Changing a nanobody against the acetyltransferase YdaF

Our target was YdaF, a bacterial ribosomal N-acetyltransferase.

Target sequence: MVIHTERLTLRPWRETDAASLFTYASDPDVGPAAGWPPHRSIDESREIIRTVFSAPHTFAVCLAGTDESVGSIGLMPPRCETSRQGDGSELEVGYWIAKPFWGRGFAPEAVRAMQRYAFETLGCKALWCGYYEGNNKSLRVQQKCGFAPHHVERDVPCELMDDVRTECFTYLTREDWCGRAEGER

Starting nanobody, numbered sequentially along the chain: QVQLVETGGGLVQTGGSLRLSCKASGRTLLITAIGWFRQAPGKERDFVAKISLMIDKTTYADSVKGRFTISRDNASNMVYLLMNNLKPEDTAVYYCAAMEITSYYRSRELPWDYWGQGTQVTVSS

Predicted complex (target, then binder):
Amino acid sequence: MVIHTERLTLRPWRETDAASLFTYASDPDVGPAAGWPPHRSIDESREIIRTVFSAPHTFAVCLAGTDESVGSIGLMPPRCETSRQGDGSELEVGYWIAKPFWGRGFAPEAVRAMQRYAFETLGCKALWCGYYEGNNKSLRVQQKCGFAPHHVERDVPCELMDDVRTECFTYLTREDWCGRAEGER
Amino acid sequence: QVQLVETGGGLVQTGGSLRLSCKASGRTLLITAIGWFRQAPGKERDFVAKISLMIDKTTYADSVKGRFTISRDNASNMVYLLMNNLKPEDTAVYYCAAMEITSYYRSRELPWDYWGQGTQVTVSS
Repeated sequence: MVIHTERLTLRPWRETDAASLFTYASDPDVGPAAGWPPHRSIDESREIIRTVFSAPHTFAVCLAGTDESVGSIGLMPPRCETSRQGDGSELEVGYWIAKPFWGRGFAPEAVRAMQRYAFETLGCKALWCGYYEGNNKSLRVQQKCGFAPHHVERDVPCELMDDVRTECFTYLTREDWCGRAEGER
Repeated sequence: QVQLVETGGGLVQTGGSLRLSCKASGRTLLITAIGWFRQAPGKERDFVAKISLMIDKTTYADSVKGRFTISRDNASNMVYLLMNNLKPEDTAVYYCAAMEITSYYRSRELPWDYWGQGTQVTVSS
């Protein structure tokens, strides 16, 4: 599955993306804010592509003109478990964009494409998203894409970073998504 | 897969020291943490110490703080538990365990995916 937007191509990860992935995912300003540790080598990045990014509904966020991977976006089971487990009718959006490409609207562009994929192609009934308290960029992306505040969980272990955080969850139903203006979808 | 082998256990007097070693082998690129646990006869398995390999952070159970030190040697793929000022209550089978980052992405949980067979530590009074 390949998804095209105005400036991006969302496509399956390839092992040949490993160098680009390592370049951007090794930046300590990127992963830790989203709860995952910086990549330590190209070999590690390649193995993550092979074993983690091969998961269903996981896409490299690529620049349309160069096909360079500058981020990742995917759908996964919700963490807060408000839908029936194993049902698959509700999913959670996770994403990151490489630091040199922040502030250009790439995250909301990718998220809007993923919403359409989830609602129209997969037939999801709702989407979840989340951000750690203080992550104002992620909050703004989620607001731009129509996610509404749902609830806050405090003292949540962030296992990959071995710390404890406050997590804010947001939510978007198919009905509310369908009611948004065409340009907002 | 990942295999963990503990060495360094044995018999030691109260107040003595031992250094346990954990050798990780196999597909270790995605191991994000290595830890030590212990189980005394008739008791639950207890957390002792952990090193988070990607952020170089150590964590200790309250009962061993100041006495035990976890460390690693990246060149040899070894993790050590230096146990000083040992007490009879430290007597247990000690297990090395490892977390693989992929488990988090699959299930939103980061369990201890791999375990060694254990090494006996006996502290005599």

The site included a helical stretch around the target's Glu47 and Ile48, a loop bearing Pro37 and Arg40, and the segment from Glu159 to Asp162, where acidic side chains flank greasy ones. Every structure and binding outcome here was computed, and none was measured. Each mutant was compared with the baseline, the best design up to that point.

1. Our model estimated that isoleucine 55 to aspartate, together with threonine 102 to proline, greatly diminished binding. The binder's Ile55 had rested on the target's Met161, and Thr102 on the target's Val52. The mutant could not be placed reliably. A charge beside methionine or a proline constraining CDR3 could have been responsible, and we kept neither.

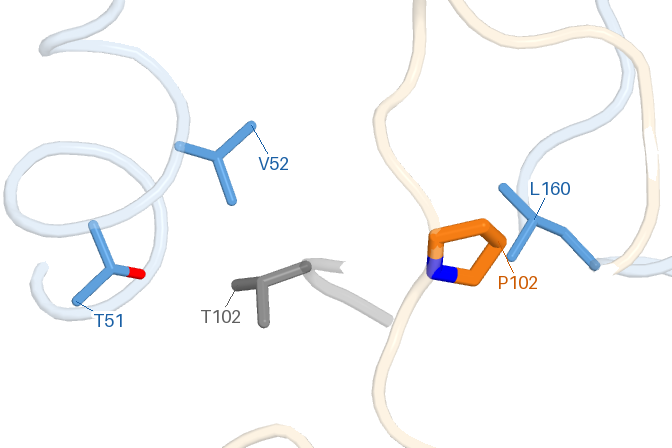
Threonine 102 to proline, laid onto the earlier pose near the target's Thr51, Val52 and Leu160, with the old side chain gray, the new one orange and target residues blue. Each close-up shows one of several predicted models, with close polar atoms joined by dashes; a bond that most other predictions lack is treated as absent in the text.

2. Tyrosine 104 to isoleucine gave a predicted loss of affinity. Both side chains lay against the target's Leu160. Elsewhere, the binder's Lys50 gained a salt bridge to the target's Glu159, while its Arg108 left the target's Met76. A smaller, branched side chain may have replaced the ring poorly, though the contacts hardly showed why. The baseline stood.

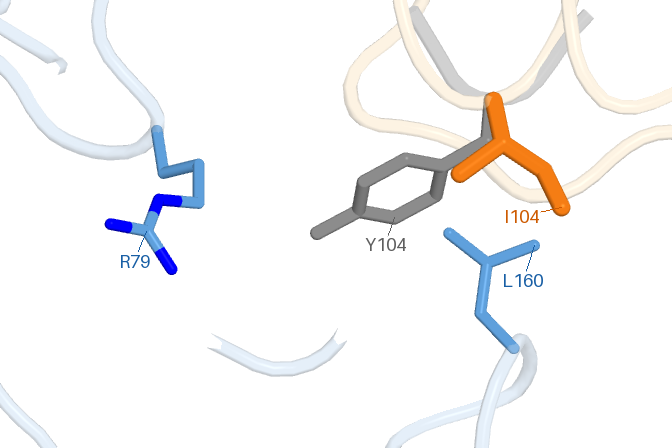
Tyrosine 104 to isoleucine, with the target's Arg79 and Leu160.

3. With arginine 27 to histidine and methionine 54 to phenylalanine, engagement with the target likely remained steady. His27 gave up arginine's salt bridge to the target's Glu47, but also its uneasy proximity to the target's Arg50. Phe54, like methionine, leaned on the target's Pro37 and Arg40, and it also reached Glu44. The changes may have offset each other, or both mattered little. Neither was carried forward.

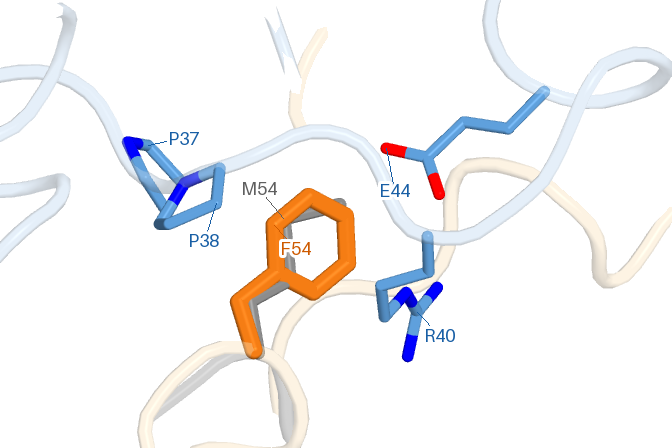
Methionine 54 to phenylalanine, beside the target's Pro37, Pro38, Arg40 and Glu44.

4. Leucine 30 to glycine was estimated to weaken binding severely. This CDR1 leucine had nestled against the target's Glu47 and Ile48, and without it no dependable pose emerged. Glycine removes the side chain and loosens the backbone, so it probably cost the binder a hydrophobic anchor on that helix. Leucine stayed.

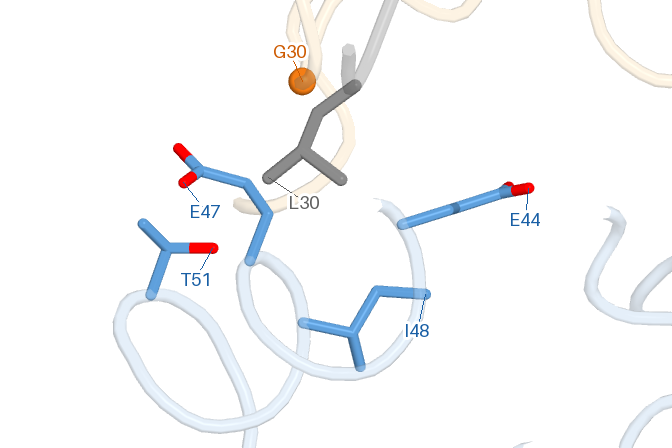
Leucine 30 to glycine, facing the target's Glu44, Glu47, Ile48 and Thr51.

5. Serine 52 to valine brought a large predicted drop in affinity. The CDR2 serine had formed a hydrogen bond with the target's Asp162, and the mutant's placement was uncertain. Valine is bulkier and has no hydroxyl to offer a carboxylate, which plausibly explained the loss. We retained serine.

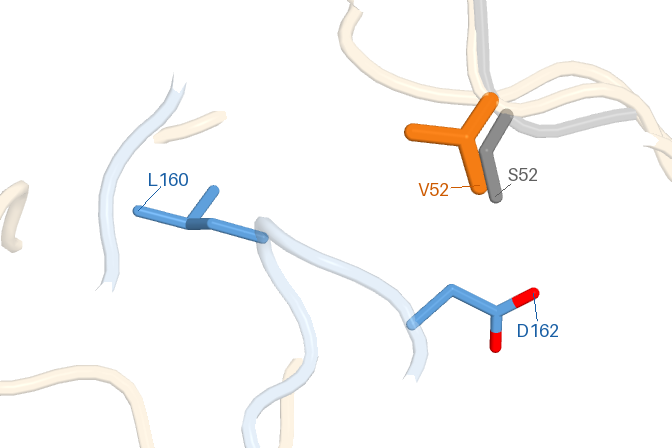
Serine 52 to valine, near the target's Leu160 and Asp162.

6. With arginine 27 to isoleucine, engagement likely faded. The salt bridge to the target's Glu47 vanished, and isoleucine found no lasting partner. The binder shifted, bringing its Leu30 onto the target's Thr51 and taking its Tyr105 off the target's Val52. Since the histidine mutant had also lacked the bridge and held level, albeit with a second change, the bridge alone may not explain this. Arginine remained.

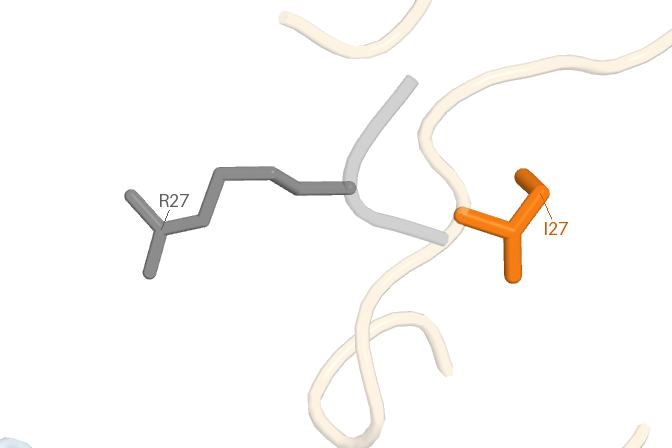
Arginine 27 to isoleucine, with the old binder laid onto the new pose and no target residue near enough to draw.

7. Our model estimated that leucine 110 to phenylalanine sharply diminished binding. The CDR3 leucine had sat against the target's Glu159 and Leu160, whereas phenylalanine held no stable contact. The pose moved, and the binder's Met99 and Pro111 met Glu159 instead. The rigid ring perhaps could not fit where leucine had, and it was discarded.

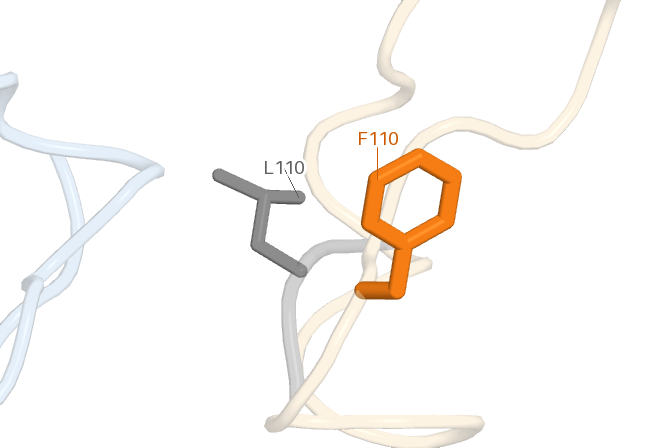
Leucine 110 to phenylalanine, with the old binder overlaid on the new pose and no target residue within drawing range.

8. Leucine 29 to tyrosine, paired with threonine 59 to aspartate, produced a large predicted loss of affinity. Tyr29 preserved leucine's backbone hydrogen bond to the target's Arg40 and its contact with Asp43. Thr59 had only grazed the target's Asp162, but Asp59 put a negative charge beside it. The binder shifted, and its Leu30 lost the target's Ile48. Repulsion was a reasonable suspect, though tyrosine's bulk could not be excluded. Both changes were dropped.

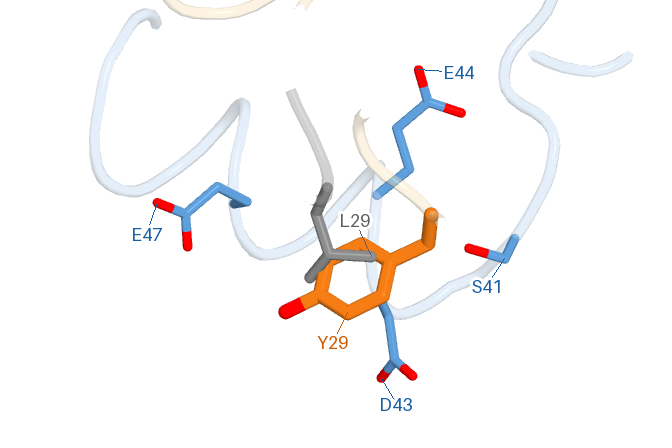
Leucine 29 to tyrosine, with the target's Ser41, Asp43, Glu44 and Glu47.

9. The serine 52 to aspartate mutant's engagement likely fell steeply. Where serine had bonded to the target's Asp162, one carboxylate would now face another, and no trustworthy pose was found. Taken with valine, this suggested that the position needed a small hydrogen bond donor. The baseline was unchanged.

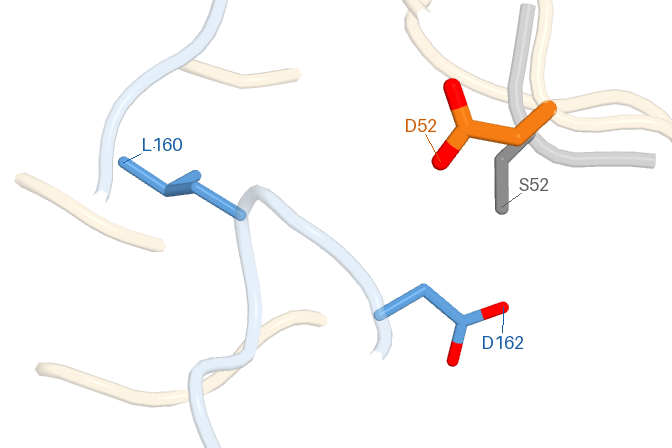
Serine 52 to aspartate, near the target's Leu160 and Asp162.

10. Leucine 29 to isoleucine was estimated to leave binding about the same. The backbone hydrogen bond to the target's Arg40 survived, while the side chain traded the target's Asp43 for Glu44 and Glu47. A similarly sized aliphatic residue apparently served equally well along this helix, so we stayed with leucine.

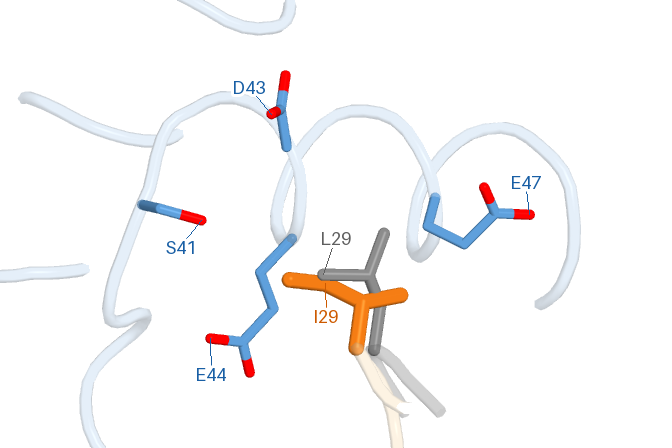
Leucine 29 to isoleucine, alongside the target's Ser41, Asp43, Glu44 and Glu47.

11. Leucine 53 to glycine with leucine 110 to methionine led to a heavy predicted loss of affinity. Leu53 had merely brushed the target's Arg40, while Leu110 had covered the target's Glu159 and Leu160. The mutant had no convincing pose. The phenylalanine result made position 110 a suspect, but glycine could also have unsettled CDR2. Neither change was kept.

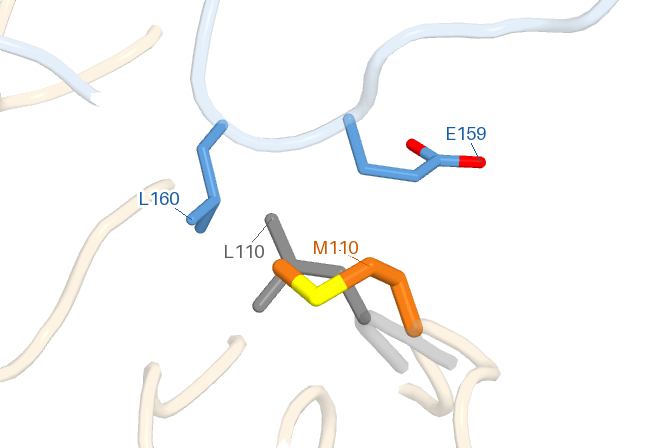
Leucine 110 to methionine, by the target's Glu159 and Leu160.

12. With methionine 99 to arginine, engagement likely intensified. Methionine had made no persistent contact, but arginine formed a salt bridge with the target's Glu159, as did the binder's Lys50. The pose shifted, and the binder's Ile101 reached the target's Ile48. Its Tyr104 left the target's Leu160 and now lay among Trp36, His39, Ile48 and Phe53. A long, positive side chain seemed well suited to the acidic segment, and this mutant became the baseline.

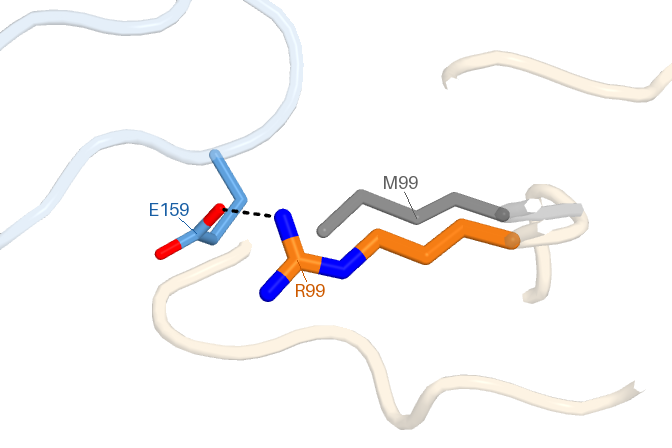
Methionine 99 to arginine, with the target's Glu159.

13. Our model estimated that methionine 54 to glutamine did not appreciably change binding. Glutamine still lay on the target's Pro37 and Arg40 and added a hydrogen bond to Glu44. That bond may only have repaid the cost of drawing an amide out of water. As phenylalanine had hinted, the position seemed permissive. Methionine stayed.

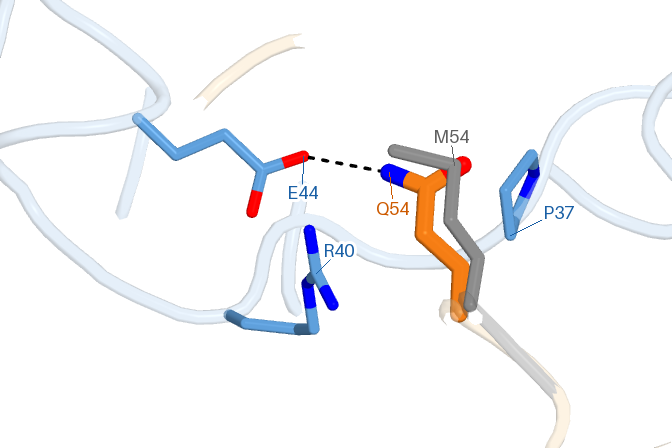
Methionine 54 to glutamine, among the target's Pro37, Arg40 and Glu44.

14. Tyrosine 104 to glycine lowered the predicted affinity. In the baseline, the ring fitted against the target's Trp36, His39, Ile48 and Phe53, with a hydrogen bond to His39. Glycine only skimmed the target's Leu160, and the binder's Ile101 lost the target's Ile48. Leaving that largely aromatic pocket empty was the probable cost, so tyrosine was retained.

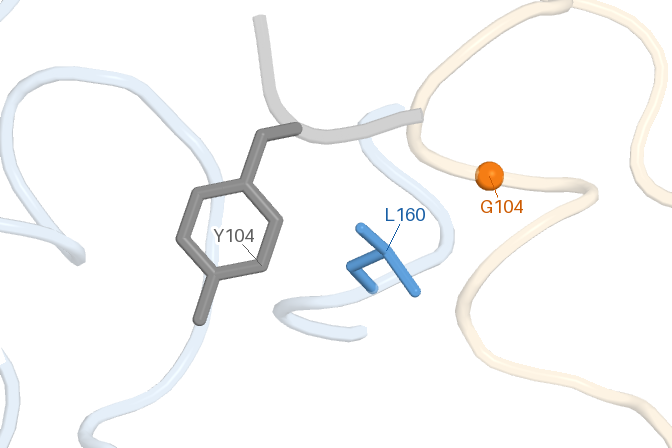
Tyrosine 104 to glycine, near the target's Leu160, with the old binder laid onto the new pose.

15. With isoleucine 55 to valine and serine 107 to isoleucine, engagement likely strengthened. Val55 maintained the contact with the target's Met161. Ser107 had scarcely reached the target's Pro157 and Glu159, whereas Ile107 pressed against Glu159 and made a hydrogen bond with it, backbone to backbone. The binder's Tyr105 gained contact with the target's Glu92 and a hydrogen bond to the Gly130 backbone, though its Lys50 let go of Glu159. Isoleucine may have favored an extended backbone suited to such pairing, but neither change was tested alone. Both entered the baseline.

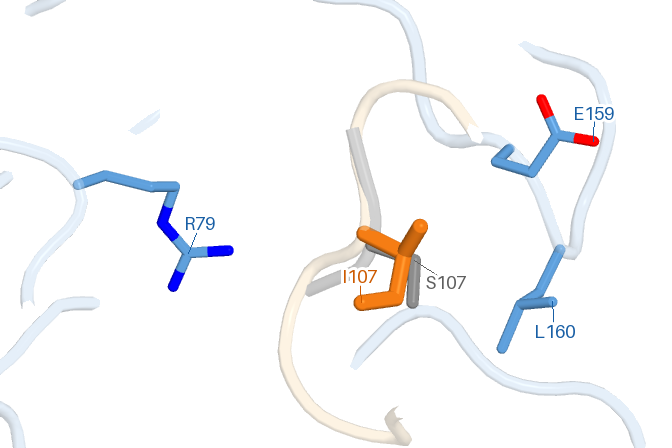
Serine 107 to isoleucine, with the target's Arg79, Glu159 and Leu160.

16. Threonine 32 to serine was estimated to make little difference to binding. Both residues sat at the fringe of the target's Glu159 and Leu160, so the missing methyl group presumably mattered little, even though the binder's Ile101 slipped off the target's Ile48. We kept threonine.

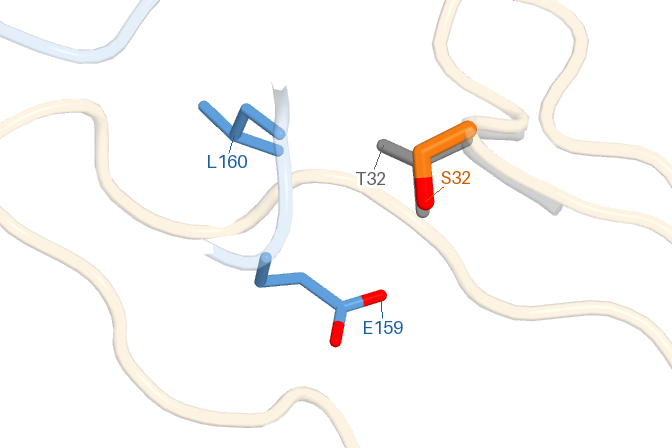
Threonine 32 to serine, near the target's Glu159 and Leu160.

17. Tyrosine 104 to phenylalanine with arginine 106 to isoleucine gave a predicted decline in affinity. Phe104 stayed against the target's Trp36 and Phe53, reached Trp96 and made a backbone hydrogen bond to Trp36, but lost tyrosine's bond to His39. Arg106 had formed salt bridges with the target's Glu92 and Glu167 while lying along Gly130, Tyr132 and Phe169. Ile106 touched the target's Arg79 and Glu167 and bonded to Arg79 through its backbone, but offered no charge. Either loss could have mattered, and the baseline stood.

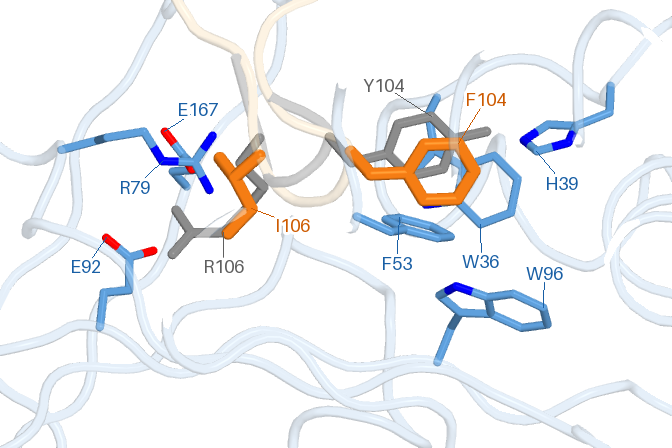
Tyrosine 104 to phenylalanine and arginine 106 to isoleucine, with target residues including Trp36, His39, Phe53, Glu92 and Glu167.

18. With arginine 106 to glycine, engagement likely weakened. Glycine gave up the salt bridges and the packing, making only glancing contact with the target's Met76 and Arg79. The binder's neighboring Tyr105 also lost its hydrogen bonds to the target's Arg79 and Gly130. Consistent with the isoleucine mutant, arginine appeared to supply both charge and reach, and perhaps steadied the loop. It remained in place.

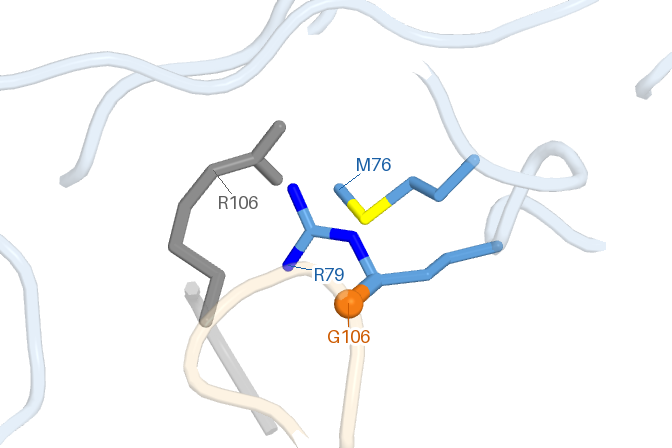
Arginine 106 to glycine, near the target's Met76 and Arg79, with the old binder laid onto the new pose.

The best design was therefore mutant 15, carrying isoleucine 55 to valine, methionine 99 to arginine and serine 107 to isoleucine. It was predicted to bind far better than the starting nanobody, through a confidently modelled interface.

Final sequence: QVQLVETGGGLVQTGGSLRLSCKASGRTLLITAIGWFRQAPGKERDFVAKISLMVDKTTYADSVKGRFTISRDNASNMVYLLMNNLKPEDTAVYYCAAREITSYYRIRELPWDYWGQGTQVTVSS

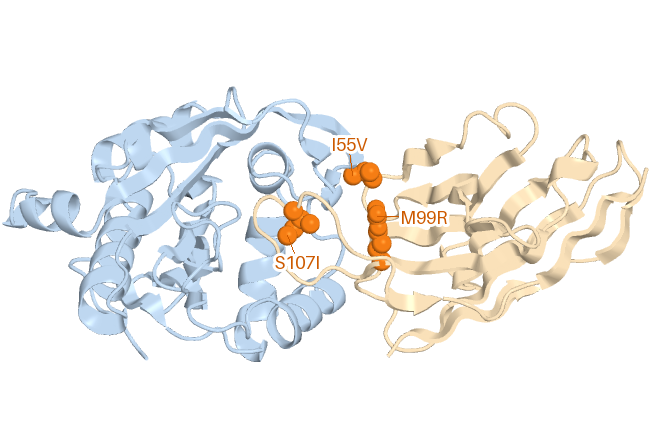
The whole final complex, with the target pale blue, the binder pale orange and the side chains that differ from the start as orange spheres.

So what did this target want? The predictions favored long, positive side chains facing its acidic residues: the binder's Arg99 at Glu159, and Arg106 at Glu92 and Glu167. The binder's Arg27, Lys50 and Arg108 also formed salt bridges, although the latter two were never varied. Opposite the target's Asp162, the preference was for a small hydroxyl, Ser52.

The predictions also favored well-fitted hydrophobic groups on the binder: Leu30 on the target's Glu47 and Ile48, Leu110 against Glu159, and Tyr104 in the pocket lined by Trp36, His39 and Phe53. Val55 at the target's Met161 and Ile107 at Glu159 were favored as a pair, while binder positions 29, 32 and 54 tolerated modest changes. What the predictions disfavored was acidic residues near the target's Asp162, a branched hydrophobe at binder position 52 or 27, a ring at 110, and glycine in place of the anchoring side chains at 30, 104 and 106.